The starting design was a 66-residue minibinder with three helices and a short C-terminal tail, set against a GCN5-related N-acetyltransferase from Spirochaeta thermophila. All structures and effects described here came from computational predictions assessed at the binding interface, not from measurements.

Target sequence: MNDLRLTGTVPLTTERLLLRRFTLEDAPAVYETWARDPEVTRFLTWSPHASVEKTRSFLEEAVRGYERDDQLLWAIVLKEPGSLIGSIGARVERAHRRAEIGYCLGRAFWNRGYMTEALREVVRFLFDEVGVVRVQALHFVGNPASGRVMEKAGMRYEGTLRSYLIKDDSAVDVLMYAIVRDARTGT

Starting binder: ERFDWDALDPEFRERARAAMREAKKTGDIAEAREKIRELAEEYGVKDWEALVLYLFFFEYFFASNQ

Structure prediction before any mutation:
């Protein structure tokens, strides 16, 4: 039997980043750095948070989720000077030995290679530590910067999924990217 | 623990997803959590907290932006 090693959200470290669990104390930084910013949410399925209380409500559910080992969510912290700059998460589907990644970064931190760095480490972790055979991610049509991040992390374009997500009651086309590992040979 | 989303009543599934979609607009996850708990009682669904977590990750983390 091909078992996944589901560890839950464990700390990860890269050259410049610490990937750690969120805490409720993060709510002000999350709110100010990205959750209130309509440019960050423009290509995400949720709307900007109207107050820090909404961000706290989101974090309460995220923190409850840490007891599950198949729902992974990291705060992205820039080691110097210790700033919280974004979020990367993964949903692990055990039955199909795959993970789907979603992420966002505060606008002040775009175009500096931070998300590519985080995504590479999460992809490594999912393959090497968890043992999935496929890692996938989506981005909205019209958002080529996210496609470039996915390509730099070694993911390949697989297709456009028409009317795949709903945002504000409207259907949105997305581009699917994935990277696979040859563990699926069954041997 | 594990639940079978596809085995749940289709009407319950749509109403639960609608509650989480509303939270995506308003940011009010606590309200969605309470609504899903109430729906779960109505339809006899026992593991509503796992369901809320499932929908939270399914509905919230579907796309990526730089």
């Amino acid at each position: 039997m091909n078992d996944l090693r589901l560890t839950g959200t464990v700390p990860l470290t890269t050259e410049r980043l610490l990937l750690r669990r969120f805490t409720l104390e993060d709510a002000p930084a999350v709110y100010e750095t990205w959750a209130r910013d309509p440019e960050v949410t423009r290509f995400l399925t949720w709307s900007p948070h109207a107050s820090v209380e909404k961000t706290r409500s989101f974090l309460e559910e995220a923190v409850r989720g840490y007891e599950r080992d198949d729902q992974l969510l990291w705060a992205i912290v820039l080691k110097e000077p210790g700033s919280l700059i974004g979020s990367i998460g993964a949903r692990v589907e055990r039955a199909h030995r795959r993970a789907e990644i979603g992420y966002c970064l505060g606008r002040a931190f775009w175009n500096r290679g931070y998300m590519t760095e985080a995504l590479r480490e999460v992809v490594r972790f999912l393959f090497d530590e968890v043992g999935v055979v496929r890692v996938q991610a989506l981005h909205f049509v019209g958002n080529p910067a996210s496609g470039r991040v996915m390509e730099k992390a070694g993911m390949r374009y697989e297709g456009t999924l028409r009317s795949y997500l709903i945002k504000d009651d409207s259907a949105v086309d997305v581009l699917m990217y994935a990277i696979v590992r040859d563990a699926r040979t069954g041997t | 623990e594990r639940f079978d989303w596809d085995a749940l009543d289709p009407e319950f599934r749509e109403r639960a997803r609608a509650a989480m979609r509303e939270a995506k607009k308003t940011g009010d996850i606590a309200e969605a959590r309470e609504k899903i708990r109430e729906l779960a009682e109505e339809y006899g669904v026992k593991d509503w907290e796992a369901l809320v977590l499932y929908l939270f990750f399914f509905e919230y983390f579907f796309a990526s932006n730089q």

The binder's third helix laid Val52, Leu53 and Phe56 along the target helix bearing Phe58, Glu61 and Arg64. Binder Phe57, Phe58, Tyr60 and Phe61 spread over a surface including target Trp46, Leu73 and Arg91, and the tail reached toward target Tyr103, Leu138 and Phe140. From the first two helices and their connecting loop, binder Lys25, Asp28 and Arg33 formed salt bridges with target Asp169, Lys54 and Glu61, respectively.

Each variant was compared with the parent sequence, the best design up to that point. All changes refer to the binder.

## Variant 1

K24L, K25H, R33Q and Q66N together made predicted binding much weaker. Binder His25 traded the salt bridge with target Asp169 for hydrogen bonds, and Gln33 gave up the bridge to target Glu61. Binder Leu24 still lay against target Trp46, while Asn66 kept only its contact with target Trp110. Loosening of the second helix may have mattered, since binder Ile29 and Ala30 also lost backbone hydrogen bonds to target Ser57, but no change was isolated.

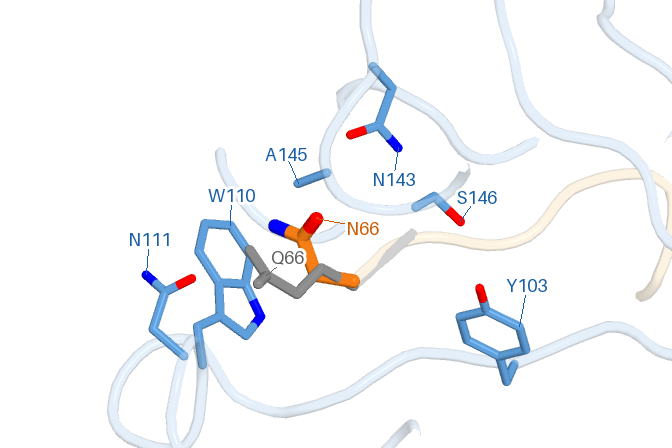
Q66N near target Trp110, Ala145 and Ser146, with the old side chain gray, the new one orange and target residues blue. The close-ups each come from a single predicted structure, whose polar contacts are dashed; the description keeps to bonds found in a majority of the models.

## Variant 2

With F58N, A63P, N65G and Q66N, predicted binding was stronger, and this became the parent sequence. Binder Asn58 added a hydrogen bond to target Arg91, which phenylalanine had only rested against. Binder Pro63 extended alanine's contact with target Phe140 to Leu138 and Leu165. Binder Gly65 shed asparagine's side-chain contacts but kept the backbone bond to target Tyr103, and the backbone of Asn66 bonded to target Trp110. A rigid proline and a flexible glycine may have helped the tail fit, though the gain belonged to the whole set.

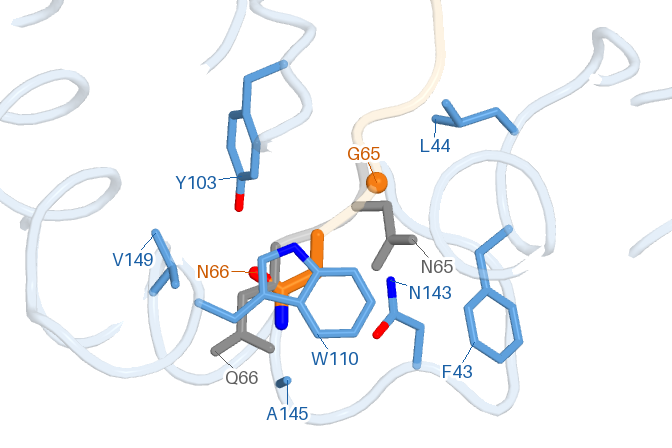
N65G and Q66N near target Phe43, Tyr103, Trp110 and Asn143.

## Variant 3

L53I strengthened predicted binding and was carried forward. Leucine in the binder's third helix had touched target Glu61, Arg64 and Gly65; isoleucine lay against target Arg64, Glu67 and Arg68. Its branch close to the backbone may have fitted better against the nonpolar stems of these charged side chains.

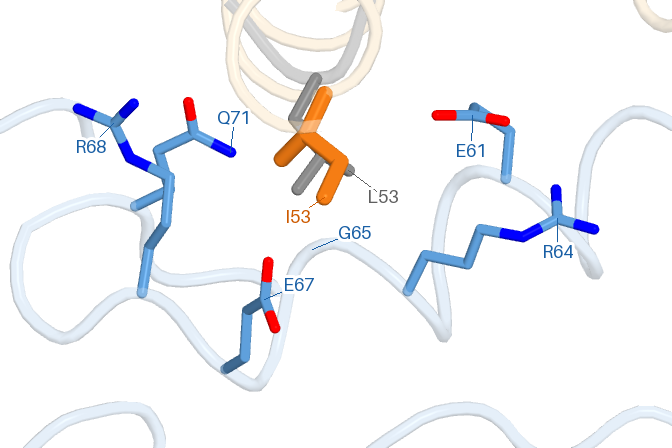
L53I beside target Glu61, Arg64, Glu67 and Arg68.

## Variant 4

Combining F3E, V52I, N58F and G65N left predicted binding much weaker. Binder Phe58 could not hydrogen-bond to target Arg91, Ile52 only grazed target Glu61 where valine had packed, and Glu3 found no lasting partner. Binder Asn65 gained backbone partners in target Ile101 and Leu138, yet the extra bonds did not rescue the combination.

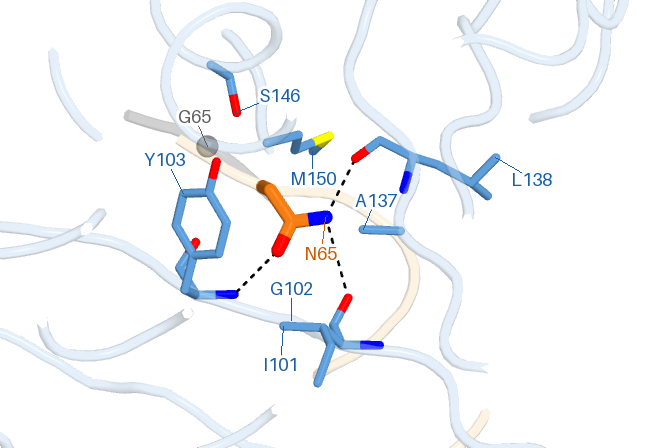
G65N among target Ile101, Tyr103, Leu138 and Met150.

## Variant 5

D28Q, R33E, Y54F and N58I gave much weaker predicted binding, and the complex could not be modelled with confidence. Any explanation therefore rested on the old contacts. Binder Gln28 lacked the charge that had paired with target Lys54, Glu33 would have faced the like charge of target Glu61, and Ile58 could not hydrogen-bond to target Arg91. Binder Tyr54 had made little contact to begin with.

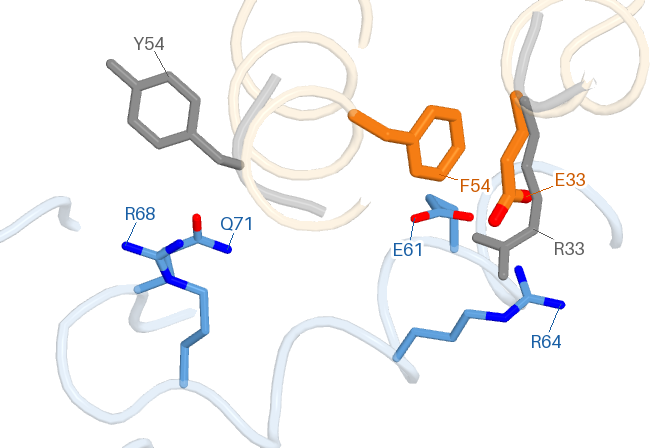
R33E and Y54F laid onto the earlier design's pose, near target Glu61, Arg64, Arg68 and Gln71.

## Variant 6

After K24Q, Y54H, F61L and P63I, predicted binding was weaker. Binder Gln24 and Leu61 preserved their predecessors' contacts, and His54 stayed marginal. Binder Ile63 reached further than proline, to target Leu44 and Thr45, while binder Phe57 moved from target Leu72, Ala90 and Arg91 to Leu73. The tail may have missed proline's constraint, but the contacts did not settle the cause.

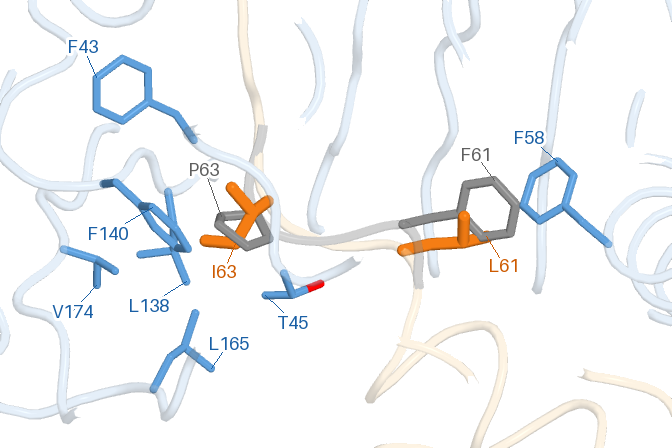
P63I and F61L with target Thr45, Phe58, Leu138 and Phe140.

## Variant 7

The changes F3W, K25H, F56L and P63M weakened predicted binding sharply. Binder Leu56 no longer reached target Ala62, so it probably covered the target helix less well than phenylalanine. Binder His25 lost the bridge to target Asp169, and Trp3 made no stable contact. Binder Met63 spread from target Leu44 to Val174, but again a wider reach at this position came without an overall gain.

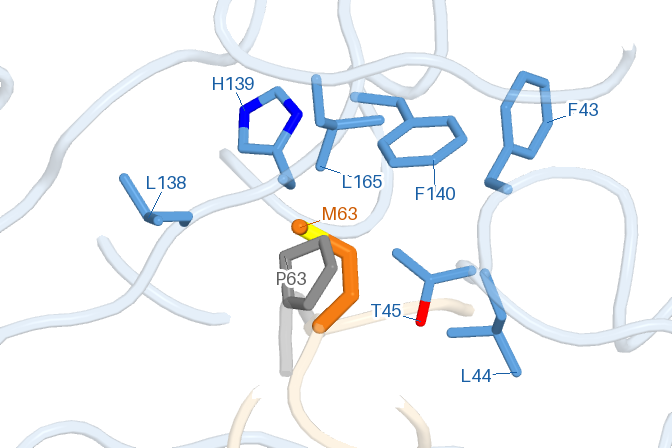
P63M amid target Leu44, Thr45, Leu138, His139 and Phe140.

## Variant 8

F3E, I36V, N58F and P63A resulted in much weaker predicted binding. Binder Phe58 again forfeited the hydrogen bond to target Arg91, and Ala63 touched target Phe140 but no longer Leu138 or Leu165. These reversals were plausible causes. Binder Glu3 and Val36 lay off the interface, although they could have disturbed the binder's own packing.

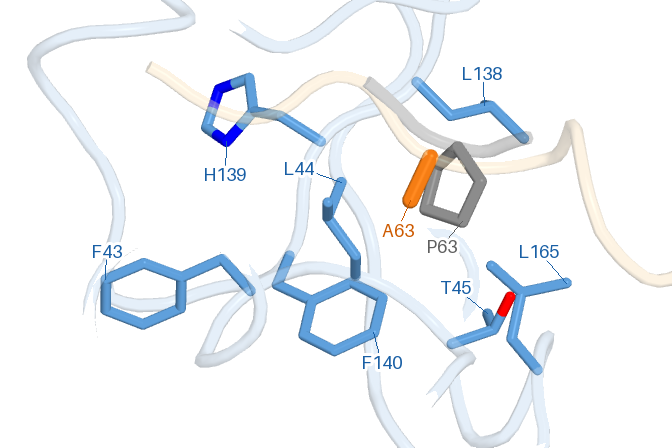
P63A facing target Leu138, Phe140 and Leu165.

## Variant 9

A50D left predicted binding about the same, and the parent sequence was kept. Alanine in the binder's third helix had only brushed target Arg68, whereas aspartate formed a salt bridge with it. At the edge of an interface, such a pair may do little more than replace interactions with water.

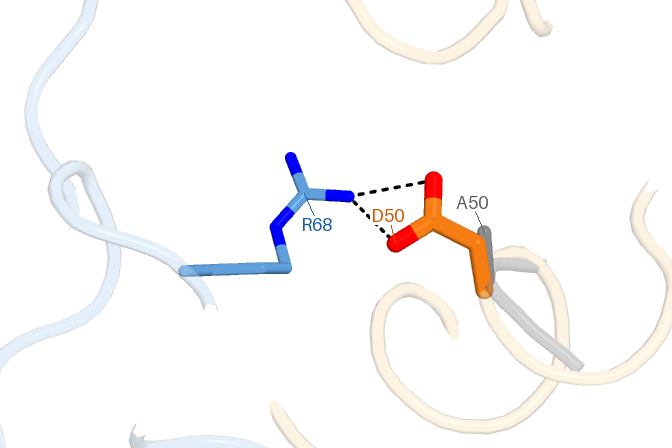
A50D next to target Arg68.

## Variant 10

With Y54H alone, predicted binding hardly moved, so the change was not retained. Both rings merely skimmed target Arg68 and Gln71, suggesting that this binder position contributed little.

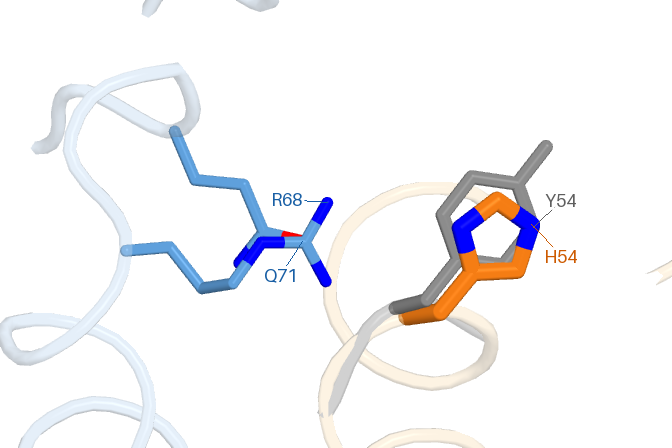
Y54H near target Arg68 and Gln71.

## Variant 11

K25Q made no appreciable difference to predicted binding and was not adopted. Binder Gln25 exchanged the salt bridge with target Asp169 for hydrogen bonds to target Ser47 and the Thr45 backbone. The bridge was apparently replaceable, so its loss alone was unlikely to explain the variants containing K25H.

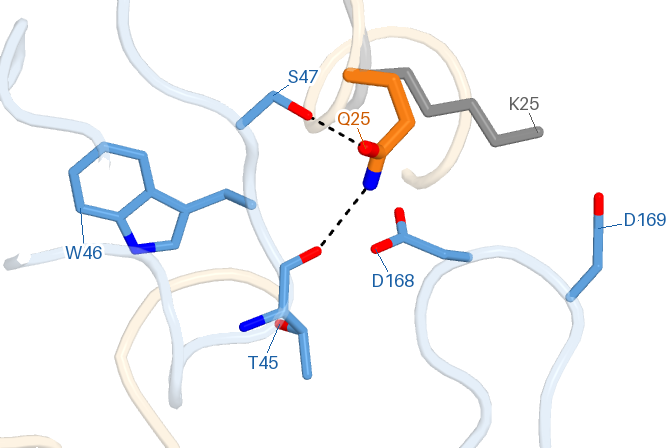
K25Q with target Thr45, Ser47 and Asp169.

## Variant 12

For K24A, predicted binding was essentially unchanged, and lysine stayed. Alanine in the binder's first helix lost the hydrogen bond to target Thr45 but still touched target Trp46 and bonded backbone to backbone with target Ser47. The main chain seemed to matter more here than the long side chain.

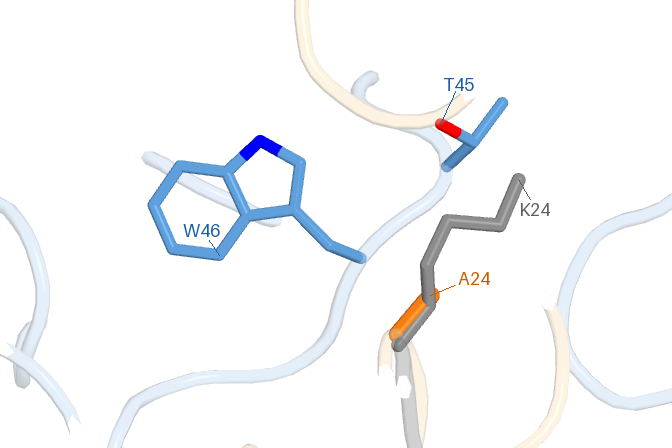
K24A beside target Thr45 and Trp46.

## Variant 13

F61L on its own produced stronger predicted binding and joined the parent sequence. Binder Leu61 stayed against target Phe58 but left target Leu73, which binder Phe57 now touched. Binder Tyr60 gained a hydrogen bond to target His49. The smaller hydrophobic side chain may have let its neighbors settle better. Its presence in variant 6 showed how a combination could hide a useful change.

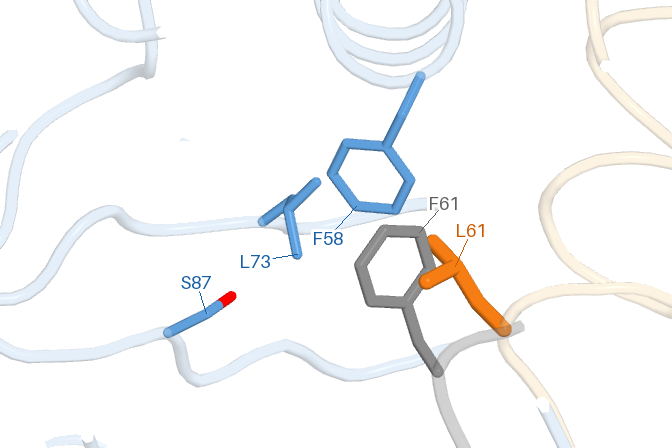
F61L near target Phe58 and Leu73.

## Variant 14

N66Q weakened predicted binding and was dropped. In the current parent sequence, the tail sat differently than in variant 2. Binder Asn66 occupied a pocket, hydrogen-bonding to the backbones of target Ile101, Tyr103 and Leu138 and packing against target His139 and Met150. Glutamine lay instead against target Trp110 and Ala145, much as at the start. Its extra methylene probably made the amide too long for the pocket.

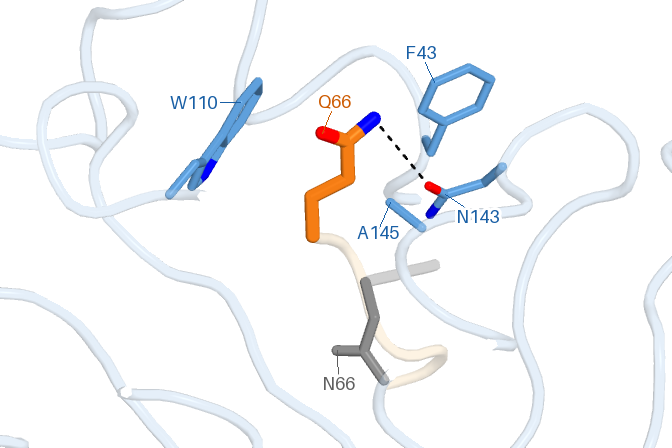
N66Q, with the old binder laid onto the new pose, near target Trp110, Asn143 and Ala145.

## Variant 15

Under K24R, predicted binding held level, and the parent sequence remained. Arginine kept lysine's packing against target Thr45 and Trp46 and the backbone bond to target Ser47. As with alanine, losing the Thr45 hydrogen bond had no evident cost.

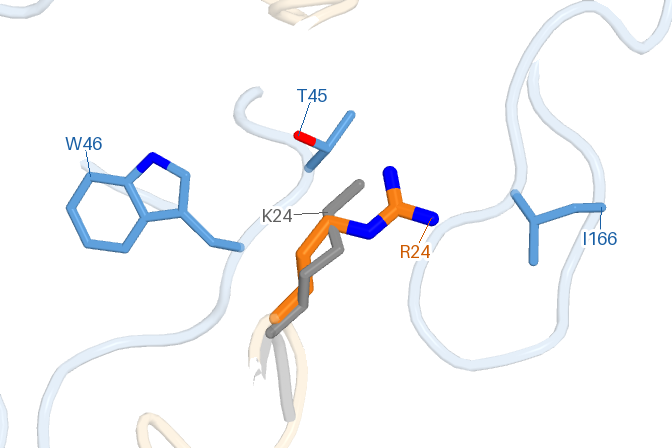
K24R alongside target Thr45 and Trp46.

## Variant 16

G65N, now tested alone, made predicted binding weaker and was not kept. Binder Gly65 had bonded backbone to backbone with target Phe140. Asparagine lost that bond, instead packing against target Phe140 and Leu165 and bonding to the target Phe43 backbone. Binder Asn66 also lost touch with target His139. Glycine probably allowed a tail conformation that a side chain hindered.

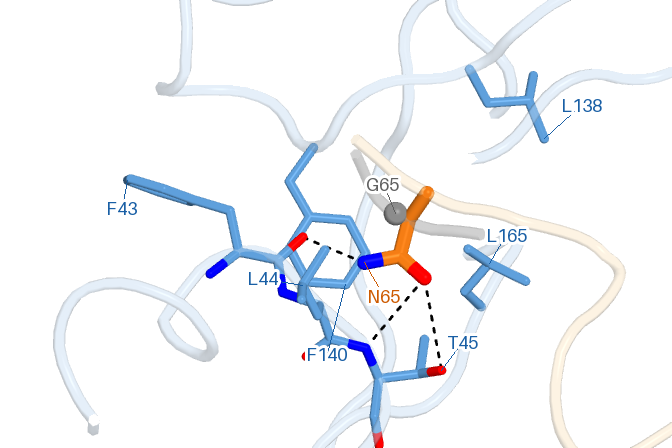
G65N near target Phe43, Phe140 and Leu165.

## Variant 17

K24Q, E38R, Y54H and G65S yielded weaker predicted binding and were not carried forward. Binder Gln24 and His54 kept the old contacts, and Arg38 lay off the interface. Binder Ser65 abandoned target Phe140 for the backbones of target Tyr103 and Leu138, which Asn66 had used in the parent sequence. Competition for that pocket was a plausible cause, though serine was not tested alone.

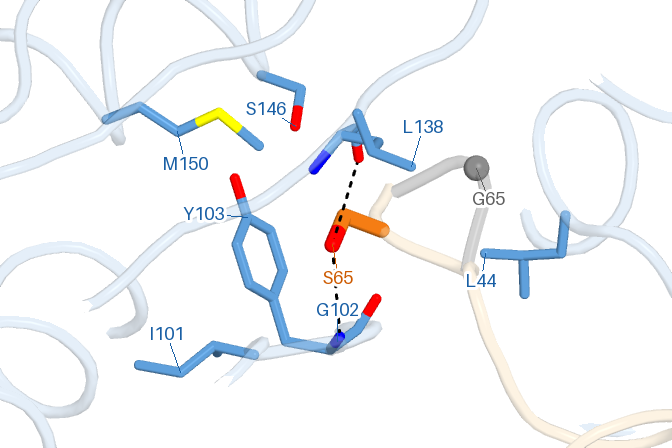
G65S, with the old binder laid onto the new pose, near target Ile101, Tyr103 and Leu138.

## The best design and its lessons

Variant 13 was best overall, carrying L53I, F58N, F61L, A63P, N65G and Q66N. Its predicted binding was much stronger than that of the starting design, and its interface was modelled with confidence.

Final binder: ERFDWDALDPEFRERARAAMREAKKTGDIAEAREKIRELAEEYGVKDWEALVIYLFFNEYLFPSGN

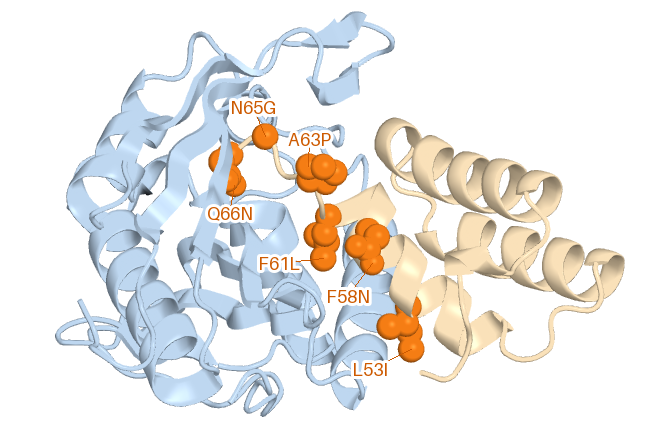
The whole final complex, with the target pale blue, the binder pale orange and side chains that differ from the start as orange spheres.

The predictions favored a hydrophobic third helix in the binder, with Ile53 along target Arg64 to Arg68 and Leu61 against target Phe58, each supported by a single change. Binder Phe56, Phe57, Tyr60 and Phe62 supplied aromatic packing, though they were never tested singly. Binder Asn58 as a polar partner for target Arg91, Pro63 beside target Leu165, and the salt bridges of binder Asp28 and Arg33 were supported only by combined changes.

In the binder's tail, the predictions favored glycine at 65 and the short amide of asparagine at 66, bonded to the target's backbone. They argued against adding a side chain at 65 or lengthening the one at 66 and, less firmly, against replacing Pro63 or placing an acid opposite target Glu61. Binder positions 24, 25, 50 and 54 tolerated the single changes tried, and even a new salt bridge at the edge brought no predicted gain.